# A nanobody on the surface of SmtB

The binder covers a helix of the bacterial transcriptional repressor SmtB and the strand beside it, a surface that mixes hydrophobic and charged side chains. No experimental measurements are involved, so every structure and binding effect here is a computational prediction.

Target sequence: MVGNRPAPSSDEKRLASMLKALGNPIRFGIVEYLARKKTCITADIVEATPLAQSTVSQHLKVLREAGLIRGEIEGPATCYCLDREGFRWLRERVDRWLSGCC

Starting nanobody: DVQLQESGGGSVQAGGSLTLSCTASGLTYTNNEMGWYRQAPGKERELIATILIGGIIIYKDSVQGRFIITRDNTGDNTKSTVTLQMNRLKPEDTAVYYCNTYDSYRREDTWGQGTRVTVSS

Computed backbone of the complex, before any changes:
Amino acid sequence: MVGNRPAPSSDEKRLASMLKALGNPIRFGIVEYLARKKTCITADIVEATPLAQSTVSQHLKVLREAGLIRGEIEGPATCYCLDREGFRWLRERVDRWLSGCC
Amino acid sequence: DVQLQESGGGSVQAGGSLTLSCTASGLTYTNNEMGWYRQAPGKERELIATILIGGIIIYKDSVQGRFIITRDNTGDNTKSTVTLQMNRLKPEDTAVYYCNTYDSYRREDTWGQGTRVTVSS
């Protein structure tokens, strides 16, 4: 019974990866800020307490690897912006996934 | 509804310090993004400092190292207080400072009435 389940498609893996990345309050807050402000976050802007600073780079990496933000390395500072293509894909995919339930 | 109560502000000489306080009440979640913006005459309102959901802080680069934002949730699940300690104030910091919180569920900002800060040279 369980052994007949097909492996997740690359489409399903992408969705799961994006949902996992957003399933953290810190990363959710970063994405919400970027989506609302239409601005990028730079290292100079995201300075926080010493403890928070050590984890900020890790959260940005997780979001970038999931395709939810982009890193722009132009000039003297790296900035991170919302990945609009990634979010458009996510929105459409979630809508399709849940269209039959509600 | 969300209500914001601002306090602090006033006039100081350059190099001085001021503390602004803002208490939000009626919150659904005390972890909503909350922070401070300012608007100088003839300019657009700009972010100064905000605490995001999850606790990461964003500062405008020109105030980083001089301004310190902190948050105190007093154990009351419906209230949150943010404080902006403004040090080494410059005449360029003269503005009306607005407390802001954002409700991501309603996709709505709530703004304070504004608190005037004047820095004399």
């Amino acid at each position: 019974m369980v052994g007949n389940r097909p492996a997740p498609s690359s489409d399903e893996k992408r969705l799961a990866s994006m949902l996992k990345a957003l399933g953290n309050p810190i990363r959710f807050g970063i994405v919400e800020y970027l989506a609302r402000k239409k601005t990028c976050i730079t290292a100079d802007i995201v300075e926080a307490t010493p403890l928070a600073q050590s984890t900020v780079s890790q959260h940005l990496k997780v979001l970038r690897e999931a395709g939810l933000i982009r890193g722009e390395i132009e000039g003297p500072a790296t900035c991170y912006c919302l990945d609009r293509e990634g979010f458009r894909w996510l929105r459409e995919r979630v809508d399709r996934w849940l269209s039959g339930c509600c | 509804d969300v209500q914001l109560q601002e306090s602090g502000g006033g006039s100081v000489q350059a190099g001085g310090s001021l503390t602004l306080s803002c208490t939000a009440s009626g919150l659904t979640y005390t972890n909503n993004e909350m922070g401070w913006y300012r608007q100088a005459p003839g300019k657009e309102r700009e972010l100064i400092a905000t605490i995001l959901i999850g606790g990461i802080i964003i500062y405008k680069d020109s105030v980083q190292g001089r301004f310190i934002i902190t948050r105190d949730n007093t154990g009351d699940n419906t209230k949150s207080t943010v404080t902006l300690q403004m040090n080494r104030l410059k005449p360029e910091d003269t503005a009306v400072y607005y407390c802001n919180t954002y409700d991501s569920y309603r996709r709505e900002d709530t703004w304070g009435q504004g608190t005037r800060v004047t820095v004399s040279s």

Numbering runs sequentially along each chain rather than following an antibody scheme. Every mutation is in the binder, and each mutant is made from and compared with the current lead, initially the starting nanobody.

At the outset, the binder's CDR2 loop lies against target residues including Ile26, Ile30, Tyr33 and Ile45. Binder Glu33 in CDR1 and Asp109 in CDR3 form salt bridges with target Arg36.

## Leucine in place of Gly54, aspartate in place of Ser104

True or false: this pair strengthens binding. False; predicted binding is essentially unchanged, and the lead stays. Leu54 rests on target Pro25 and Ile26, where glycine made little contact. In CDR3, Asp104 replaces a hydrogen bond to target Glu32 with a like charge, so gain and cost may cancel.

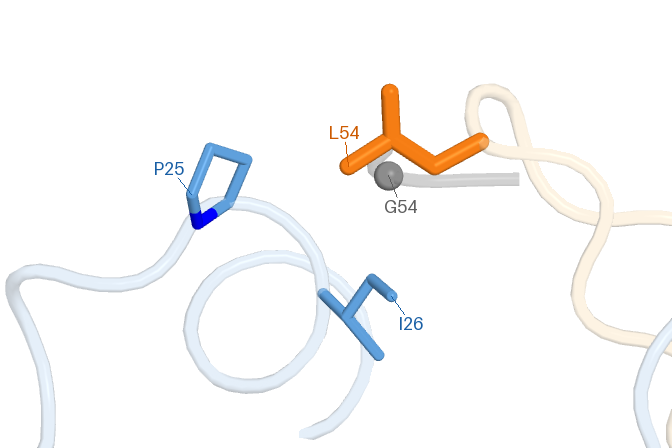
Leucine in place of Gly54 near target Pro25 and Ile26, with the old side chain gray, the new one orange and target residues blue. These views use one predicted model apiece and draw its polar contacts as dashes; the description keeps to bonds found in a majority of the models.

## Phenylalanine in place of Leu52, valine in place of Ile57

Do these mutations impair binding? Yes, predicted binding is impaired. Leu52 sat against target Tyr33, while Ile57 only grazed the strand. The mutant has no reliable placement, so contacts cannot explain the loss.

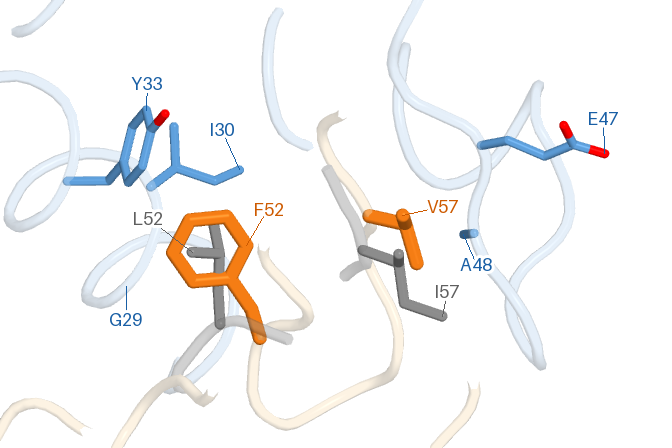
Phenylalanine at 52 and valine at 57, with target Tyr33 and Ala48.

## Proline in place of Leu52, methionine in place of Tyr59

What does this pair do to affinity? It lowers predicted affinity sharply, leaving the binding geometry uncertain. Tyr59 had a backbone hydrogen bond to target Ile45. Proline may distort CDR2, but neither mutation is tested alone.

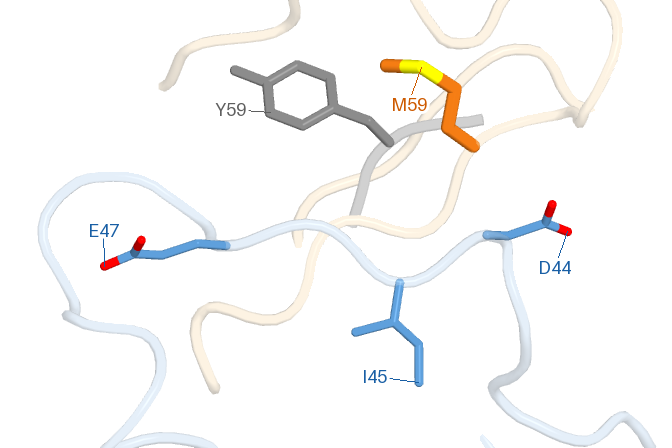
Methionine in place of Tyr59, with target Asp44 and Ile45.

## Leucine in place of Ile56, isoleucine in place of Tyr59

Does this pair improve binding, or is it a liability? It improves predicted binding, and the mutant becomes the current lead. Leu56 keeps target Ile26 and Ile30, trading Val56 for Ile45 and Glu47. The backbone bond at binder position 59 moves to target Asp44, and binder Ile57 gains one to target Val46. Closer pairing with the strand plausibly helps.

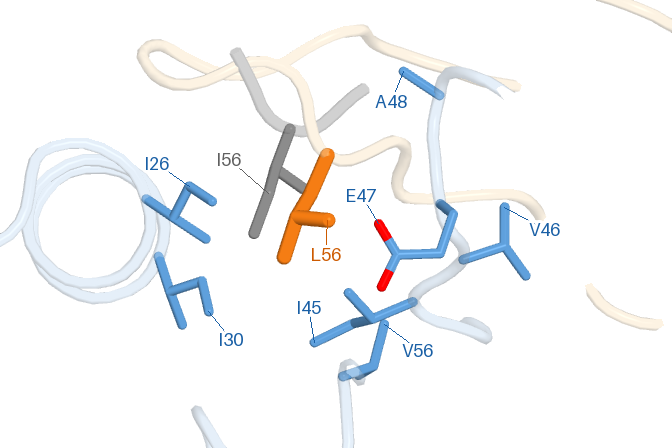
Leucine in place of Ile56, with target Ile26, Ile30, Ile45 and Glu47.

## Arginine in place of Leu56, glutamate in place of Tyr102

Where does this mutant stand relative to the current lead? Far behind in predicted binding, with no dependable pose. Leu56 occupied a largely hydrophobic patch, where a charge may be costly, and Tyr102 in CDR3 leaned on target Arg36.

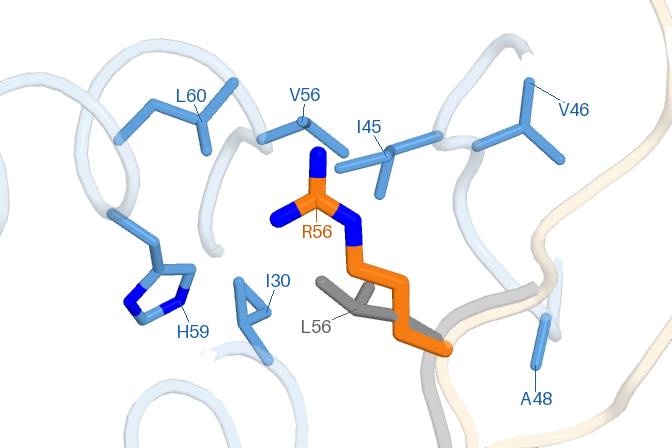
Arginine in place of Leu56, laid onto the earlier design's pose, with target Ile30, Ile45 and Val56.

## Tyrosine in place of Leu56, glutamine in place of Ser104

True or false: these mutations strengthen binding. False; predicted binding gets much weaker, and no convincing complex emerges. Tyrosine may be too bulky beside target Ile26 and Ile30, though glutamine could also disturb serine's contact with target Glu32.

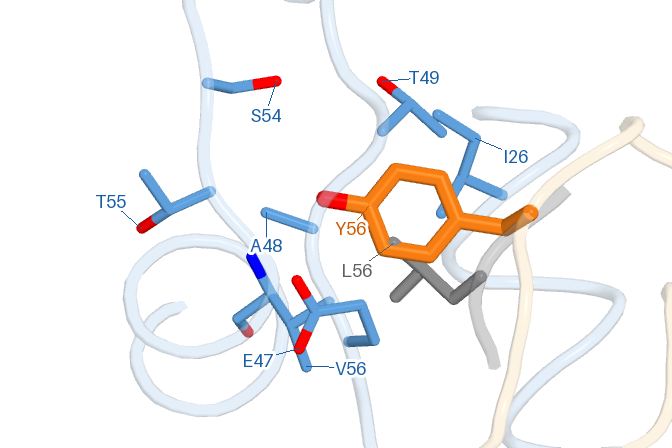
Tyrosine in place of Leu56, with target Ile26, Glu47 and Val56.

## Valine in place of Ile53, methionine in place of Gly55

Is binding impaired here? Yes, according to the prediction. Ile53 lay against target Phe28 and Gly29, whereas the shorter valine hardly reaches the helix. Met55 merely brushes target Thr49, apparently offering little in return.

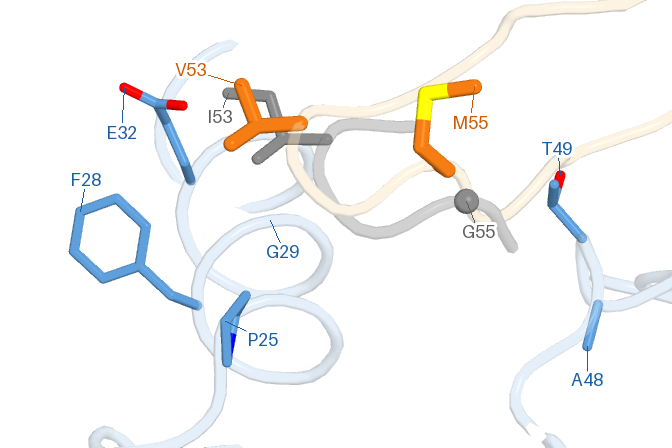
Valine at 53 and methionine at 55, with target Phe28, Gly29 and Thr49.

## Valine in place of Ile57, asparagine in place of Asp109

What happens to affinity with this pair? Its predicted value is about unchanged, and the lead stays. Val57 keeps the backbone bond to target Val46 but loses contact with Ala48. Asn109 gives up the salt bridge to target Arg36, which seems dispensable in this setting.

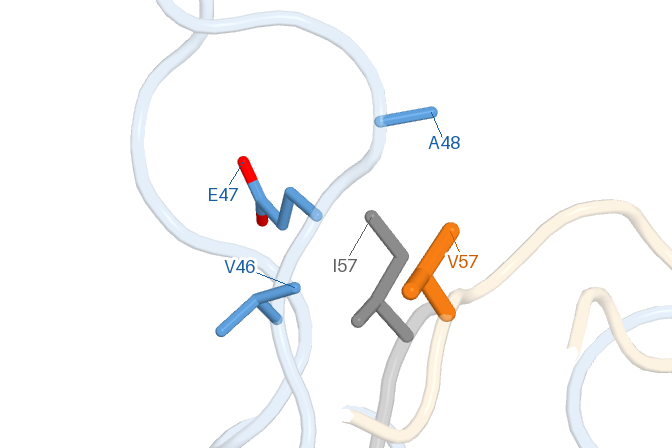
Valine in place of Ile57, with target Val46 and Ala48.

## Phenylalanine in place of Glu33, tyrosine in place of Ile59

Are these mutations an improvement or a liability? A predicted liability. Phe33 touches target Tyr33 and Arg36 but cannot keep glutamate's salt bridge. Tyr59 lies against target Val46 without the backbone bond to Asp44. Added packing seems a poor exchange for those polar links.

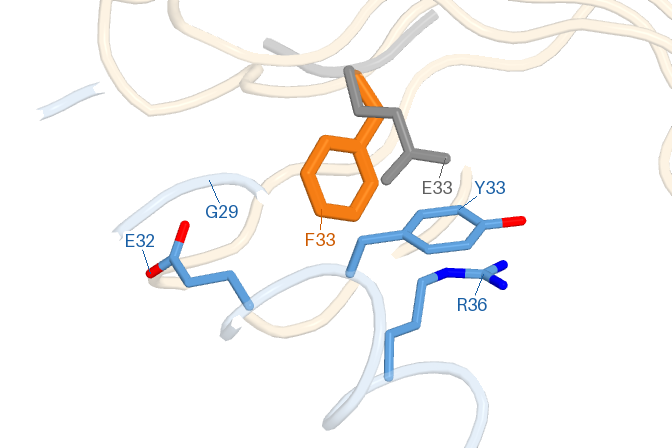
Phenylalanine in place of Glu33, with target Tyr33 and Arg36.

## Tryptophan in place of Leu52, glutamate in place of Asp109

How does this mutant compare with the current lead? It falls far behind in predicted binding and cannot be placed with confidence. Tryptophan may overfill leucine's spot against target Ile30 and Tyr33. Glutamate keeps the charge that paired with target Arg36, but lengthens its reach.

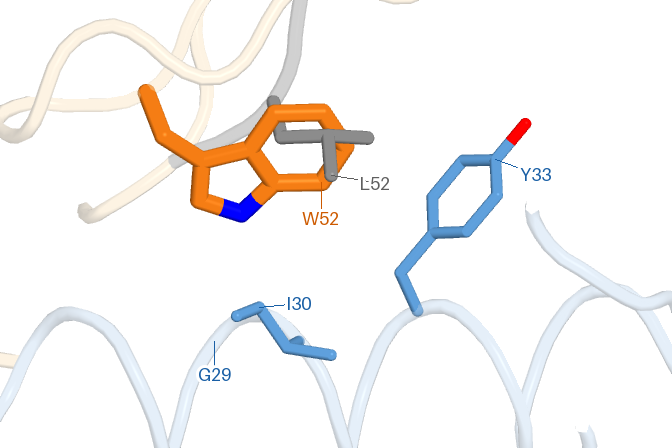
Tryptophan in place of Leu52, with target Ile30 and Tyr33.

## Valine in place of Ile59, leucine in place of Tyr102

True or false: this combination strengthens binding. True, predicted binding improves, and this becomes the current lead. The binder shifts, with Val59 moving its backbone bond from target Asp44 to Val46 and touching Ala48. Leu102 keeps contact with target Arg36, while binder Glu33 switches from that residue to target Lys37. The new strand alignment may be the better fit.

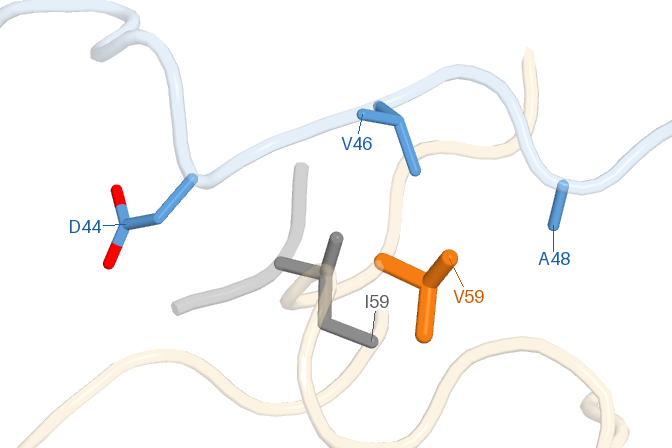
Valine in place of Ile59, with target Asp44, Val46 and Ala48.

## Isoleucine in place of Leu56, tyrosine in place of Val59

Does restoring these starting residues impair binding? Yes, predicted binding is severely impaired, and the pose is uncertain. Leu56 contacted the target's hydrophobic patch and Val59 its strand. The starting residues may not suit the shifted arrangement.

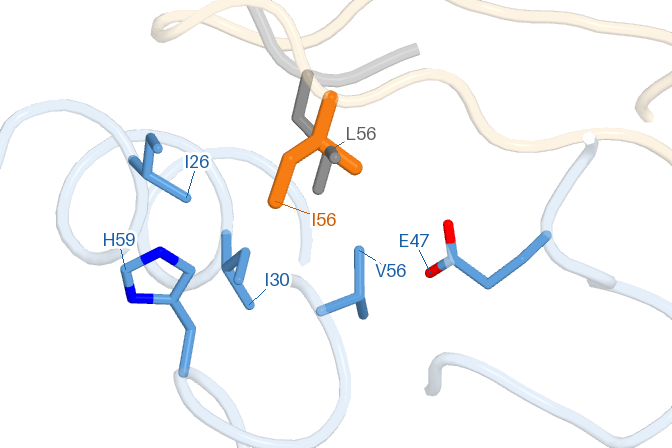
Isoleucine in place of Leu56, with target Ile26, Ile30 and Glu47.

## Leucine in place of Gly54, glycine in place of Asp109

What do these mutations do to affinity? They greatly lower predicted affinity, leaving no trustworthy pose. Gly54 only skimmed target Pro25 and Ile26, while Asp109 had a salt bridge to target Lys37 that glycine cannot make. Either change could be responsible.

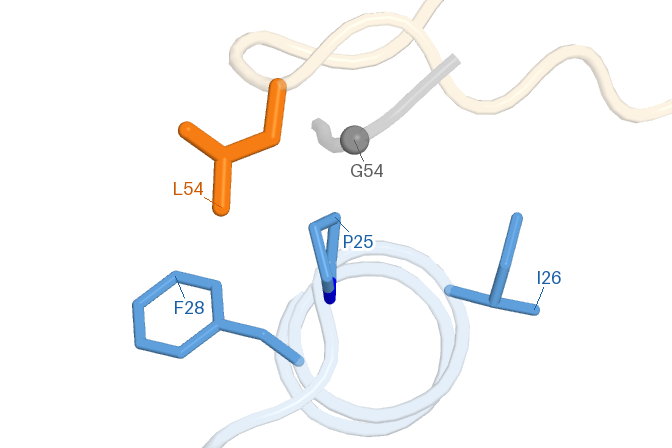
Leucine in place of Gly54, with target Pro25, Ile26 and Phe28.

## Valine in place of Leu102, tyrosine in place of Asp109

Does this pair help binding or hinder it? It is predicted to hinder it. Val102 still touches target Arg36, and Tyr109 hydrogen-bonds to that arginine instead of pairing with Lys37. The binder shifts, and its Glu33 also leaves target Lys37. Val59 loses its backbone bond to the strand, which may add to the cost.

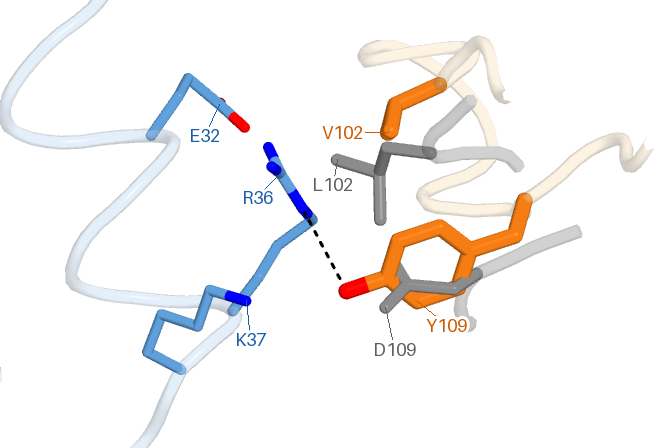
Valine at 102 and tyrosine at 109, with target Arg36 and Lys37.

## Alanine in place of Ile57, tyrosine in place of Val59

Where does this mutant rank against the current lead? Far behind in predicted binding. Ile57 and Val59 had backbone bonds to target Ala48 and Val46, respectively, but their replacements scarcely meet the strand. Losing that pairing is a likely cause.

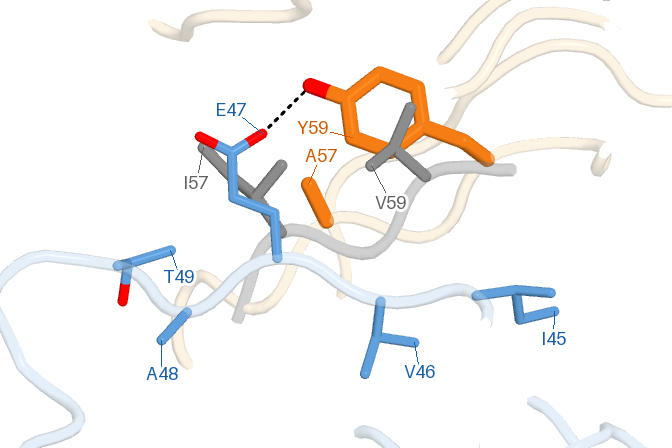
Alanine at 57 and tyrosine at 59, with target Val46 and Ala48.

## Isoleucine in place of Leu56, proline in place of Ile57

True or false: binding is strengthened. False; predicted binding gets far weaker, with no reliable placement. Proline lacks a backbone NH and may disrupt the pairing with target Ala48. Isoleucine could also alter leucine's fit against target Ile26 and Ile30.

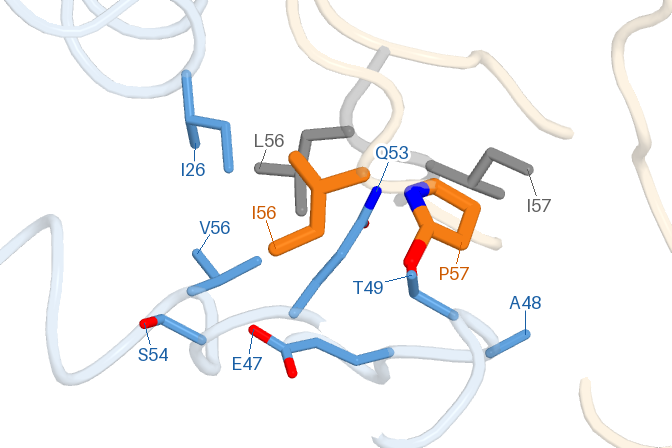
Isoleucine at 56 and proline at 57, with target Ile26 and Ala48.

## Leucine in place of Ile53, glycine in place of Leu102

Do these mutations impair binding? No, they improve predicted binding, giving a new current lead. Leu53 keeps contact with target Phe28 and Glu32, while Gly102 nearly lets go of target Arg36. Binder Glu33 regains its salt bridge to that arginine, and binder Asp109 now lies against it. Removing the side chain may make room for these acids, though the credit cannot be separated from Leu53.

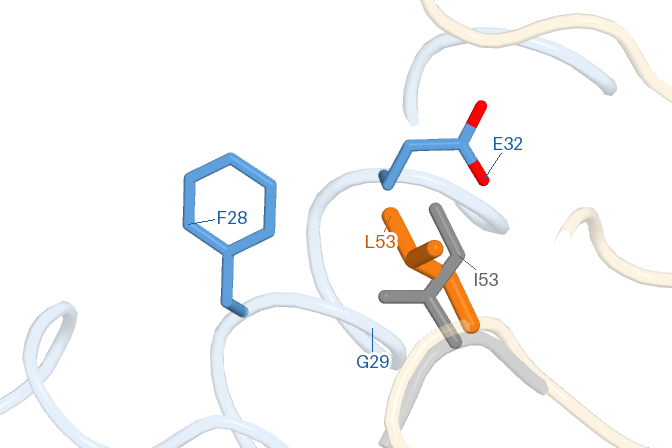
Leucine in place of Ile53, with target Phe28 and Glu32.

## Tyrosine in place of Leu52, glutamate in place of Asn100

What does this combination do to affinity? It lowers predicted affinity steeply. Tyr52 keeps target Tyr33 but loses Ile30. In CDR3, Glu100 turns a hydrogen bond with target Lys37 into a salt bridge, yet binder Glu33 loses its bridge to target Arg36. The larger ring may unsettle the fit along the helix.

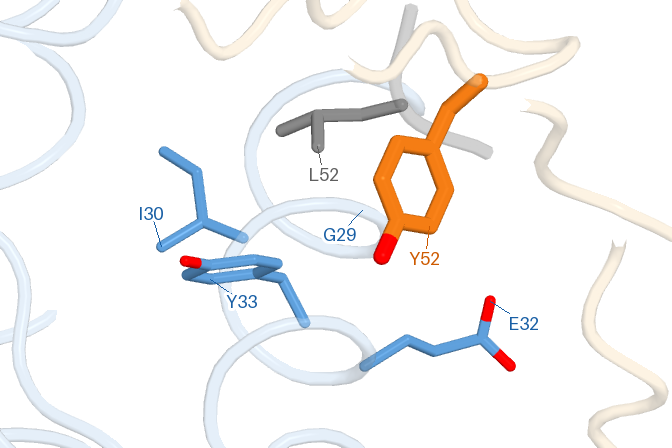
Tyrosine in place of Leu52, with target Ile30 and Tyr33.

## Leucine in place of Gly54, glycine in place of Asp103

Is this pair an improvement or a liability? A large predicted liability. Leu54 gains contact with target Pro25, position 103 stays marginal to target Arg36, and binder Ser104 comes away from target Glu32. These small changes do not explain so large a drop.

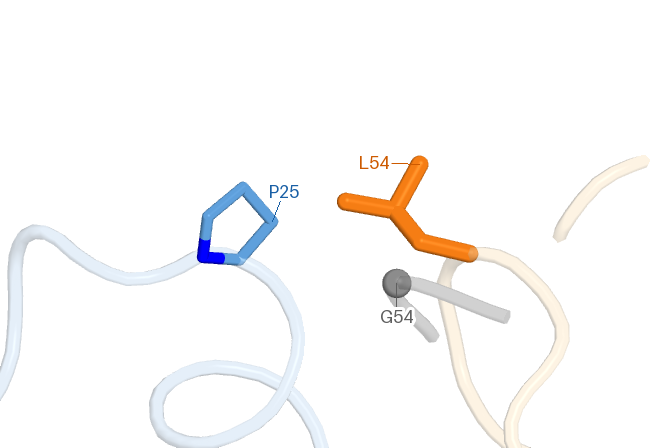
Leucine in place of Gly54, with target Pro25.

## What SmtB wants from a binder

The best design carries Leu53, Leu56, Val59 and Gly102. Its predicted binding is far better than the starting nanobody's, and its modelled interface is moderately confident.

Final sequence: DVQLQESGGGSVQAGGSLTLSCTASGLTYTNNEMGWYRQAPGKERELIATILLGGLIIVKDSVQGRFIITRDNTGDNTKSTVTLQMNRLKPEDTAVYYCNTGDSYRREDTWGQGTRVTVSS

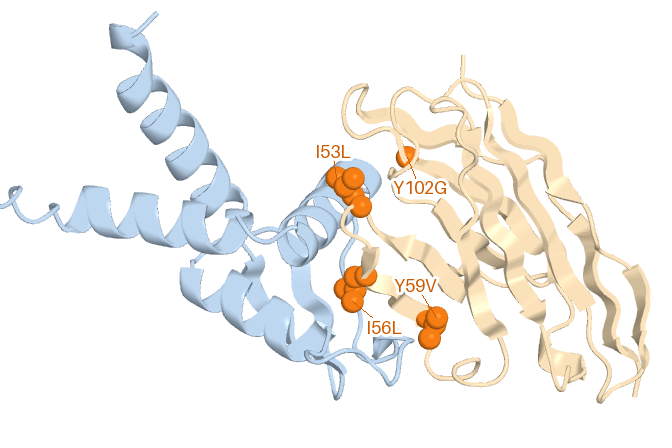
The final complex, with the target pale blue, the binder pale orange and side chains that differ from the start as orange spheres.

The predictions favor medium-sized aliphatic side chains in CDR2: Leu52 against target Ile30 and Tyr33, Leu53 against target Phe28 and Glu32, and Leu56 against target Ile26 and Ile30. Binder Ile57 and Val59 pair their backbones with target Ala48 and Val46. Around target Arg36 and Lys37, the predictions favor acidic binder residues at 33 and 109, with glycine at 102.

They argue against aromatics at binder position 52, arginine or tyrosine at 56, proline at 52 or 57, and a return to tyrosine at 59. Leucine at 54 never brings a net gain. Because all mutations come in pairs, each single-position preference remains an inference.